How does a small protein grip a helical surface where greasy side chains lie among polar and charged ones? Covering a leucine releases ordered water, but covering a polar group takes away partners that may need replacing. That is the problem on our target, the 2-oxo-4-hydroxy-4-carboxy-5-ureidoimidazoline decarboxylase of Bacillaceae, and our binder is an 81-residue minibinder. Every structure here is computed, as is every verdict on binding; nothing is measured.

Target sequence: MNNVSIQYINQLSKQHFVSLVGDIFEHSAWVAEEVYPKRPFSSVEQLHEKMKEIVAQASAEKQLELLQAHPNLGANIAMTSASTAEQTKAGLQNLTQDEYEQFSSLNQTYMEKFPFPFILAVRGKQKEDIYKAMQNRLLNTEQAEFDTALEEVYKIAFFRLTDKVIEDKEAKKRA

Starting binder: MTEEEKAKLAILYAGSEYARYVSGAKNDPEKKEYYKSKIQELGKKFPEEFVEAANMVIHIYEDKPEIVKEFKKLLEEHKNQ

Predicted starting complex, target first:
Amino acid sequence: MNNVSIQYINQLSKQHFVSLVGDIFEHSAWVAEEVYPKRPFSSVEQLHEKMKEIVAQASAEKQLELLQAHPNLGANIAMTSASTAEQTKAGLQNLTQDEYEQFSSLNQTYMEKFPFPFILAVRGKQKEDIYKAMQNRLLNTEQAEFDTALEEVYKIAFFRLTDKVIEDKEAKKRA
Amino acid sequence: MTEEEKAKLAILYAGSEYARYVSGAKNDPEKKEYYKSKIQELGKKFPEEFVEAANMVIHIYEDKPEIVKEFKKLLEEHKNQ
Repeated sequence: MNNVSIQYINQLSKQHFVSLVGDIFEHSAWVAEEVYPKRPFSSVEQLHEKMKEIVAQASAEKQLELLQAHPNLGANIAMTSASTAEQTKAGLQNLTQDEYEQFSSLNQTYMEKFPFPFILAVRGKQKEDIYKAMQNRLLNTEQAEFDTALEEVYKIAFFRLTDKVIEDKEAKKRA
Repeated sequence: MTEEEKAKLAILYAGSEYARYVSGAKNDPEKKEYYKSKIQELGKKFPEEFVEAANMVIHIYEDKPEIVKEFKKLLEEHKNQ
């Protein structure tokens, strides 16, 4: 997977731009489509901020659809390659049977309370951090948790962007 | 995790499972009794963690009166031990 420069991105057609970054927000290519006219982007951070602004200003219905498009953390650990890689880094692939059952049951409890899956940016976290986050977030109001879940989506999007897009200086080094 | 943190998680898990049988979302009398007994067993060993986890269940299921009533009953019974 070759990284591209922000300068390269600024020169793409809409079709190629959306093909490249349309999956940054889970199953939500409309974010890439709406951010395209805001070129040129000065940095990966600015691109992320402009995409984030589009999501933040979208209707609550579109925001909910974005949240609902995410896989359940832990419930499908072995089923998605991208989610599997992030979960492996967090140690989720090494759960005991008891830990897996506890995590799955708490995830089900979350889904009974909130109309979207439990979303957490797991990069750099251990399984204990994830259990604690889930326990704490189960106590949130619906609106507070909706906002929290969106913030986690924004973090995930940033990690995905930085995995694909680098600054011009870094791109020249890697080319 | 400390033993107390593990106990709170285990009680929250068993409590969430028990709540599903209390509400009728699941209907297995042997499993219902199993989870109730598990909560009570852990509560004797970890009394503070039981109170914390039971109150979490009450908060999580605040719109389910049958669950709230049952866990308030469990808290009251625990207090009288």

The binder's first helix lies against target residues including Gln102, Ser105, Leu106, Tyr131 and Gln135, while its third reaches Leu138 and Leu139. Each mutant carries one swap in the binder and is compared with the reference, the best design so far.

Q: In the starting binder, Glu17 on the first helix hydrogen-bonds to the target's Ser105. True or false: E17L would outperform the reference.

A: False, it is predicted to underperform. The mutant finds no reliable pose, so its contacts are unknown. Leucine cannot accept a hydrogen bond, and may leave the serine hydroxyl without a partner.

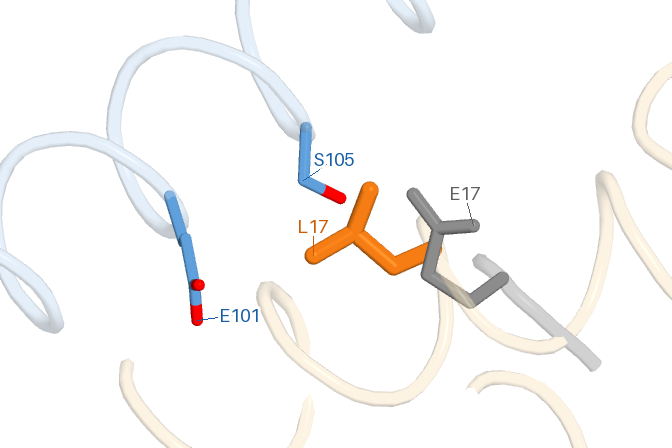
E17L beside the target's Glu101 and Ser105, with the old side chain gray, the new one orange and target residues blue. In every panel, a dashed line is a polar contact in that particular model; the description keeps to bonds found in a majority of the models.

Q: Near the start of that helix, Glu5 forms a salt bridge with the target's Lys132. What does E5Y do to the bound state?

A: It is predicted to destabilise it, and the binder's placement becomes uncertain. The swap both removes a charge and adds a bulky ring, and this mutant alone cannot separate the two effects.

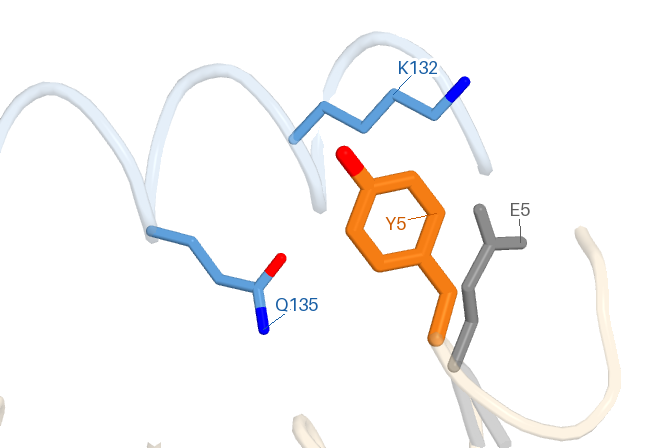
E5Y with the target's Lys132 and Gln135.

Q: Back to the binder's Glu17 and its bond to the target's Ser105. Does E17R improve binding?

A: No, predicted binding is far worse, with no trustworthy pose. Arginine is polar, but it donates hydrogen bonds where glutamate accepts them. Together with the leucine result, this suggests that the position needs an acceptor or a negative charge.

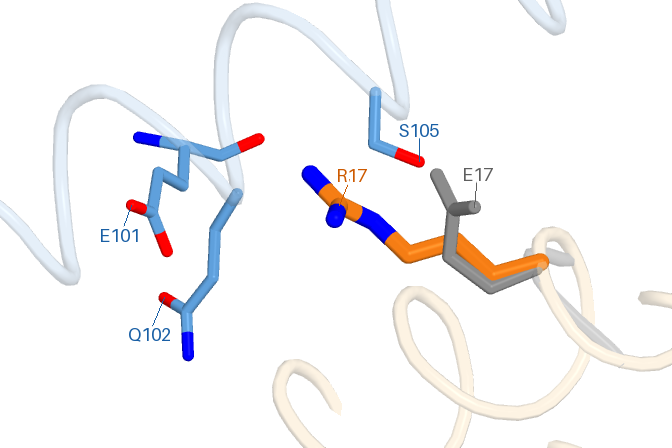
E17R, laid onto the earlier design's pose, with the target's Glu101, Gln102 and Ser105.

Q: On the binder's third helix, Met56 rests against the target's Gln135 and Leu139. True or false: M56Q would beat the reference.

A: False, it is expected to fall behind, and no dependable pose emerges. Glutamine has similar reach, but its amide is probably a poor neighbour for the target's leucine.

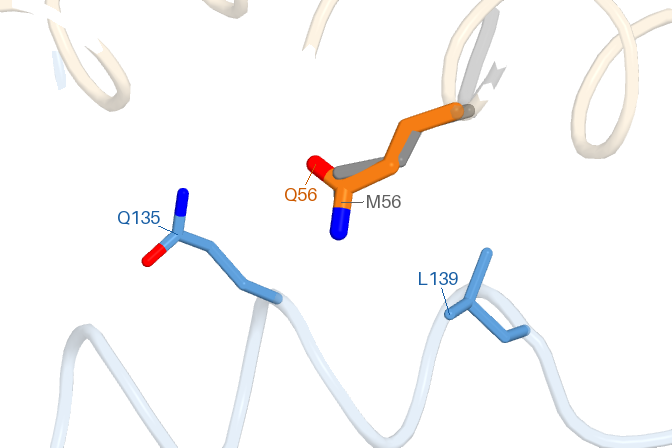
M56Q with the target's Gln135 and Leu139.

Q: Ser16, on the binder's first helix, only grazes the target's Leu106 and Thr109. How would you describe the effect of S16L?

A: The modelled bound state is greatly stabilised, and this mutant becomes the reference. Leu16 packs against the target's Thr109. Elsewhere, the binder's Tyr61 leaves that threonine and its Ile60 gains contact with the target's Leu139. Leucine plausibly fills a gap that serine left open, and it also favors a helix more strongly.

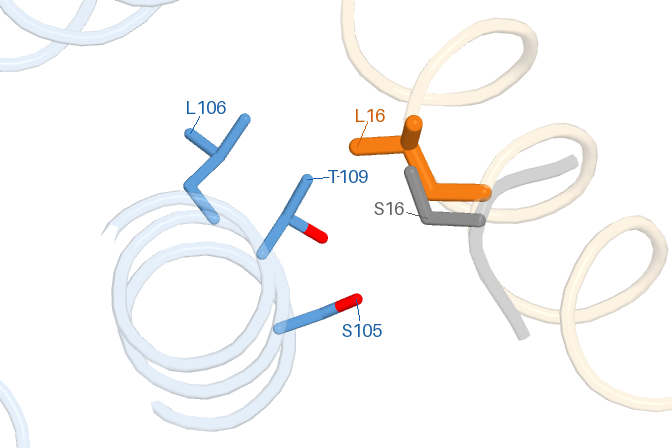
S16L with the target's Ser105, Leu106 and Thr109.

Q: With Leu16 in place, the binder's Met56 still touches the target's Gln135 and Leu139. Does M56L bind better?

A: No, it is predicted to bind far worse. Leu56 keeps Leu139 but loses Gln135, while the binder's Leu9 also slips off Gln135 and its Ile60 off Leu139. Being hydrophobic is apparently not enough. Methionine is also long and unbranched, a combination that neither replacement offers.

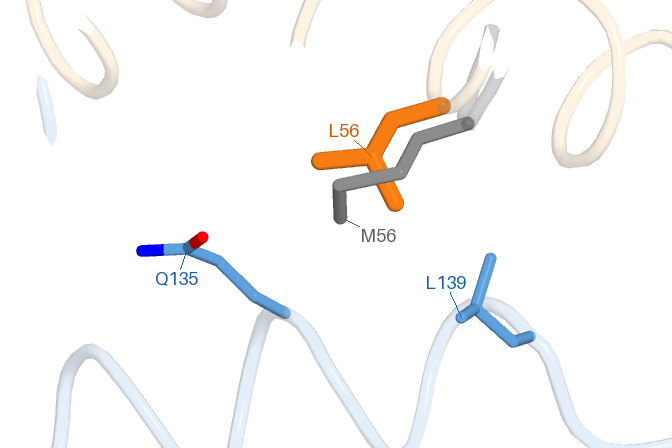
M56L with the target's Gln135 and Leu139.

Q: Leu9, on the binder's first helix, nestles among the target's Gln102, Tyr131 and Gln135. True or false: L9Y would outperform the reference.

A: False, it is predicted to underperform badly. Tyr9 touches the target's Tyr131, Lys132 and Gln135, and makes hydrogen bonds with Gln135 and Asn136. However, it gives up Gln102, and the binder's Met56 loses Gln135. The ring may be too large for leucine's place, a cost the new bonds do not repay.

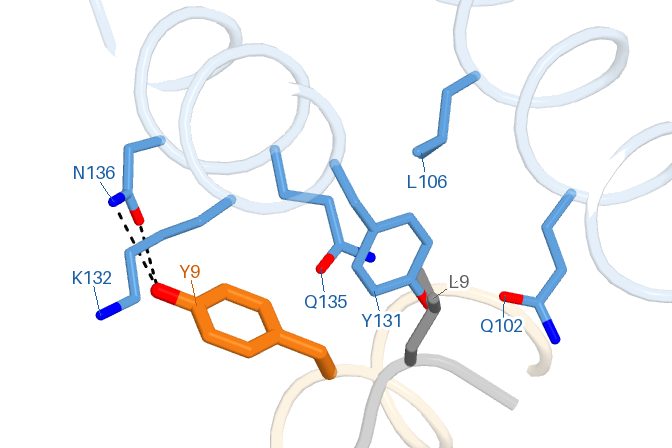
L9Y with the target's Gln102, Leu106, Tyr131, Lys132, Gln135 and Asn136.

Q: A turn further along, the binder's Leu12 leans on the target's Gln135. What is the impact of L12W on the bound state?

A: The computed complex is strongly destabilised. Trp12 touches the target's Leu106 as well as Gln135, but the binder's Leu9 and Met56 both lose Gln135, and its Ile60 loses Leu139. The large indole probably props its neighbours away from the surface.

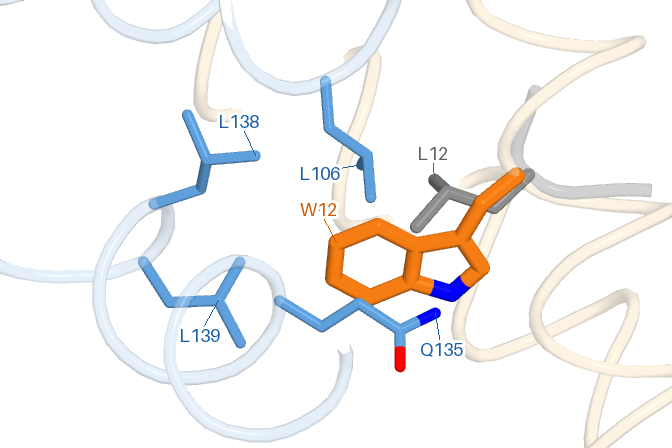
L12W with the target's Leu106, Gln135, Leu138 and Leu139.

Q: The binder's Leu16 sits against the target's Thr109. Does L16R strengthen binding?

A: No, predicted binding falls sharply, and the mutant has no credible pose. A long, charged side chain is likely hard to accommodate near the target's Leu106 and Leu138, where it would have to shed water.

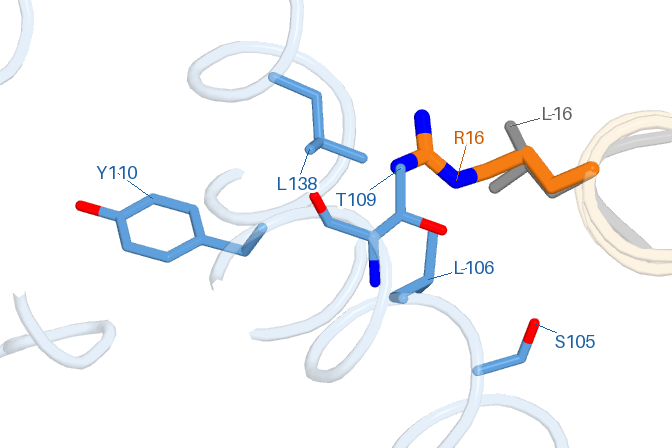
L16R, laid onto the earlier design's pose, with the target's Ser105, Leu106, Thr109, Tyr110 and Leu138.

Q: His59, on the binder's third helix, touches the target's Leu139 and hydrogen-bonds to its backbone. True or false: H59Q would beat the reference.

A: True, it is predicted to do better, and it becomes the reference, with Leu16 retained. Gln59 makes the same packing contact and backbone bond, so the contacts do not explain the gain. Perhaps a flexible amide meets the backbone more comfortably than a rigid ring.

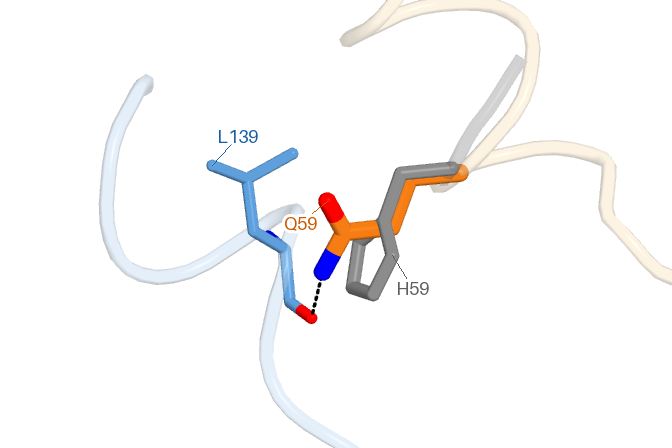
H59Q with the target's Leu139.

Q: The binder's Tyr13, on the first helix, lies across the target's Glu101, Gln102 and Ser105. How does Y13V affect the bound state?

A: It is predicted to stabilise it, so Val13 joins Leu16 and Gln59 in the reference. Valine keeps Gln102 and trades the other contacts for the target's Leu106. The binder's Arg20 loses its bond to the Ser105 side chain but keeps the one to the backbone. A compact hydrophobic group against leucine may be worth more than a ring spread over polar residues.

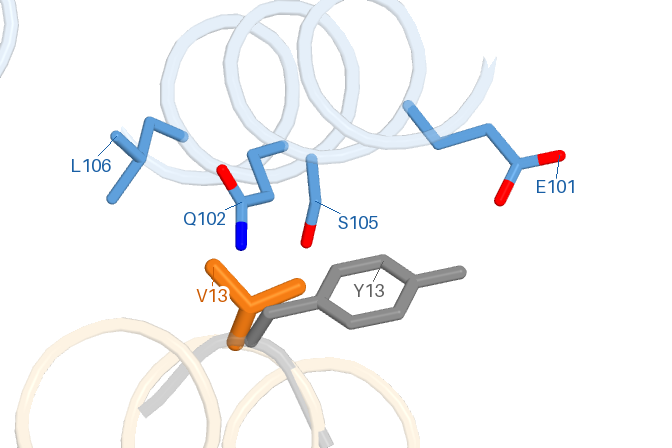
Y13V with the target's Glu101, Gln102, Ser105 and Leu106.

Q: The binder's Leu12 still contacts the target's Gln135, but now has a smaller neighbour at position 13. Does L12W improve binding in this setting?

A: No, it is predicted to bind worse. Trp12 reaches the target's Leu106, Gln135 and Leu138, while the binder's Val13 loses Leu106 and its Met56 loses Gln135. In both settings, tryptophan seems to gain its contacts at its neighbours' expense.

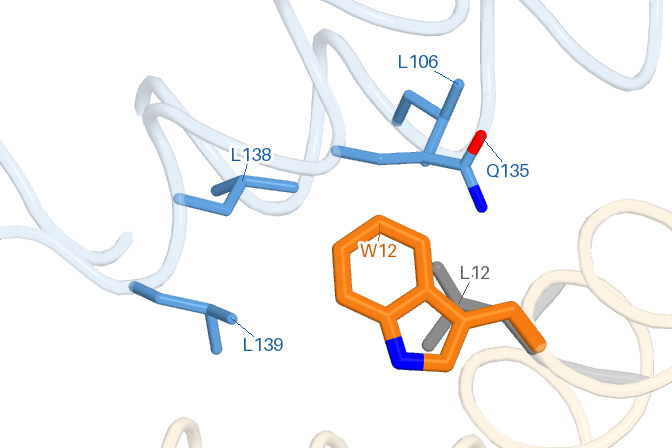
L12W with the target's Leu106, Gln135, Leu138 and Leu139.

Q: Consider again the binder's Leu16, packed against the target's Thr109. True or false: L16W would outperform the reference.

A: False, it is expected to fall far behind, and its pose is unreliable. Tryptophan has no charge, so size is the likely trouble, and size may have counted against arginine too.

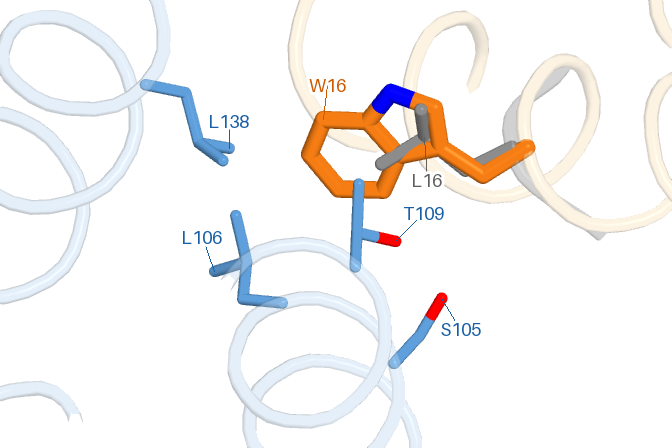
L16W with the target's Ser105, Leu106, Thr109 and Leu138.

Q: The binder's Glu5 still pairs with the target's Lys132. What does E5S do to the bound state?

A: The modelled stability is essentially unaltered, and the reference stays. Ser5 makes no lasting contact with the target, so the salt bridge appears dispensable, perhaps because water competes for both charges. Tyrosine's penalty here therefore more likely came from its ring than from the lost charge.

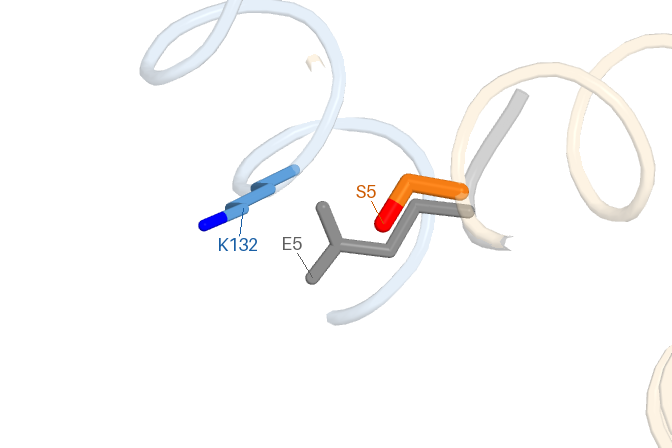
E5S with the target's Lys132.

Q: The binder's Leu9 remains against the target's Gln102, Tyr131 and Gln135. Does L9M bind better?

A: No, predicted binding goes down. Met9 keeps Tyr131 and Gln135 but exchanges Gln102 for Leu106, and the binder's Arg20 loses its bond to the backbone of the target's Ser105. The sizes are similar, so leucine's branched shape may be what seats the helix well.

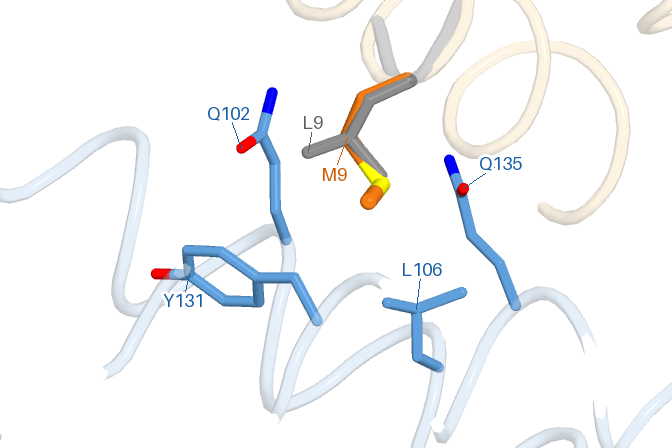
L9M with the target's Gln102, Leu106, Tyr131 and Gln135.

Q: Suppose the binder's Leu16, against the target's Thr109, is shortened. True or false: L16V would beat the reference.

A: False, the two are predicted to tie, and Leu16 is kept. Val16 also packs against Thr109, and the binder's Leu12 picks up the target's Leu106. A modest hydrophobic side chain seems sufficient here. Since valine is a mediocre helix former, packing now looks the better explanation for leucine's gain over serine.

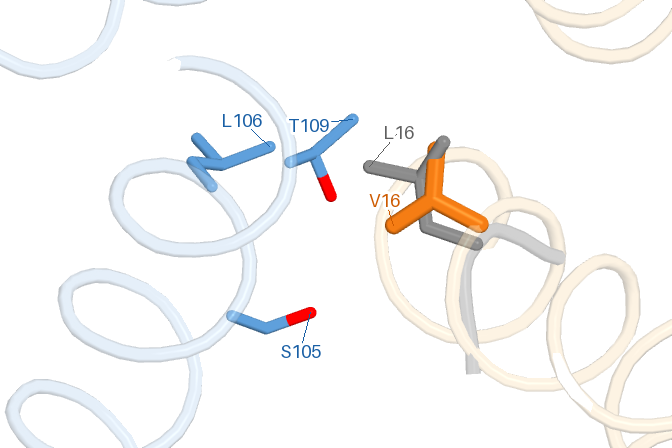
L16V with the target's Ser105, Leu106 and Thr109.

Q: How would the bound state respond to L9A, which trims the leucine touching the target's Gln102, Tyr131 and Gln135?

A: It is destabilised in the prediction. Ala9 loses Tyr131 and only brushes the two glutamines. A methyl group probably leaves too much of the space empty.

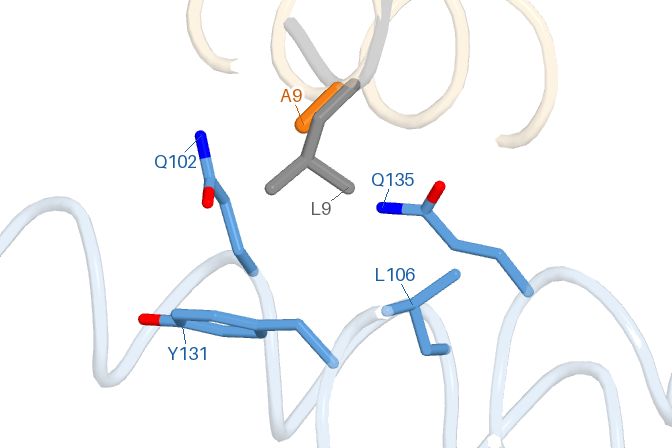
L9A with the target's Gln102, Leu106, Tyr131 and Gln135.

Q: The binder's Leu9 touches polar partners in the target's Gln102 and Gln135, alongside Tyr131. Does L9S improve binding?

A: No, it is predicted to bind worse. Ser9 hydrogen-bonds to both glutamines but no longer packs against Tyr131. Those bonds may merely replace ones to water, leaving the lost packing uncompensated.

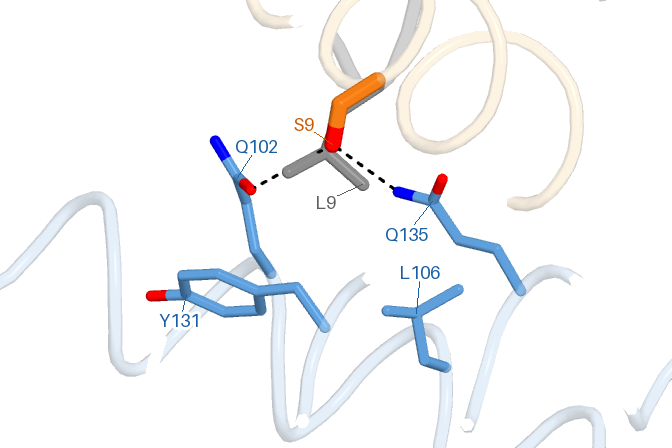
L9S with the target's Gln102, Leu106, Tyr131 and Gln135.

The best design overall is therefore Y13V+S16L+H59Q. It has a confidently modelled interface and is predicted to bind far better than the starting binder.

Final binder: MTEEEKAKLAILVAGLEYARYVSGAKNDPEKKEYYKSKIQELGKKFPEEFVEAANMVIQIYEDKPEIVKEFKKLLEEHKNQ

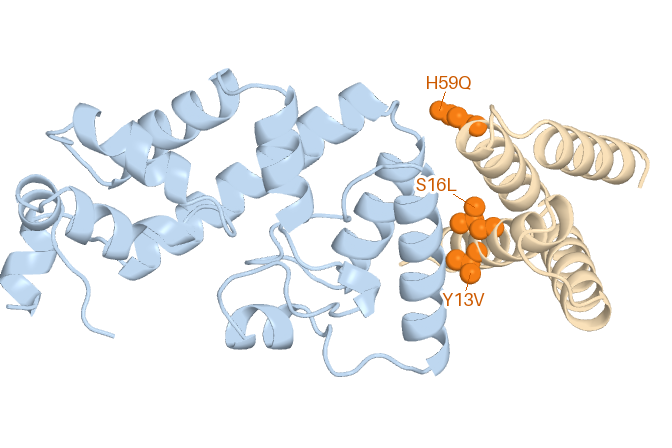
The whole final complex, with the target pale blue, the binder pale orange and the side chains that differ from the start as orange spheres.

So what does this target want? The predictions favor a row of modest hydrophobic side chains on the binder's first helix: leucine at 9 against the target's Gln102, Tyr131 and Gln135, leucine at 12 against Gln135, valine at 13 against Gln102 and Leu106, and leucine or valine at 16 against Thr109. On the third helix, they favor methionine at 56, spanning the target's Gln135 and Leu139, and glutamine at 59, bonding to the Leu139 backbone.

They also favor keeping the binder's Glu17 for the target's Ser105, whereas its Glu5 can become serine at no evident cost. The binder's Met1, Arg20, Ile60 and Tyr61 make modelled contacts too, but are never swapped, so their importance is untested.

The predictions argue against large rings at binder positions 5, 9, 12 and 16, arginine at 16 or 17, and shrinking the side chain at 9. Above all, they disfavor extra contacts or hydrogen bonds that come at the price of close packing nearby.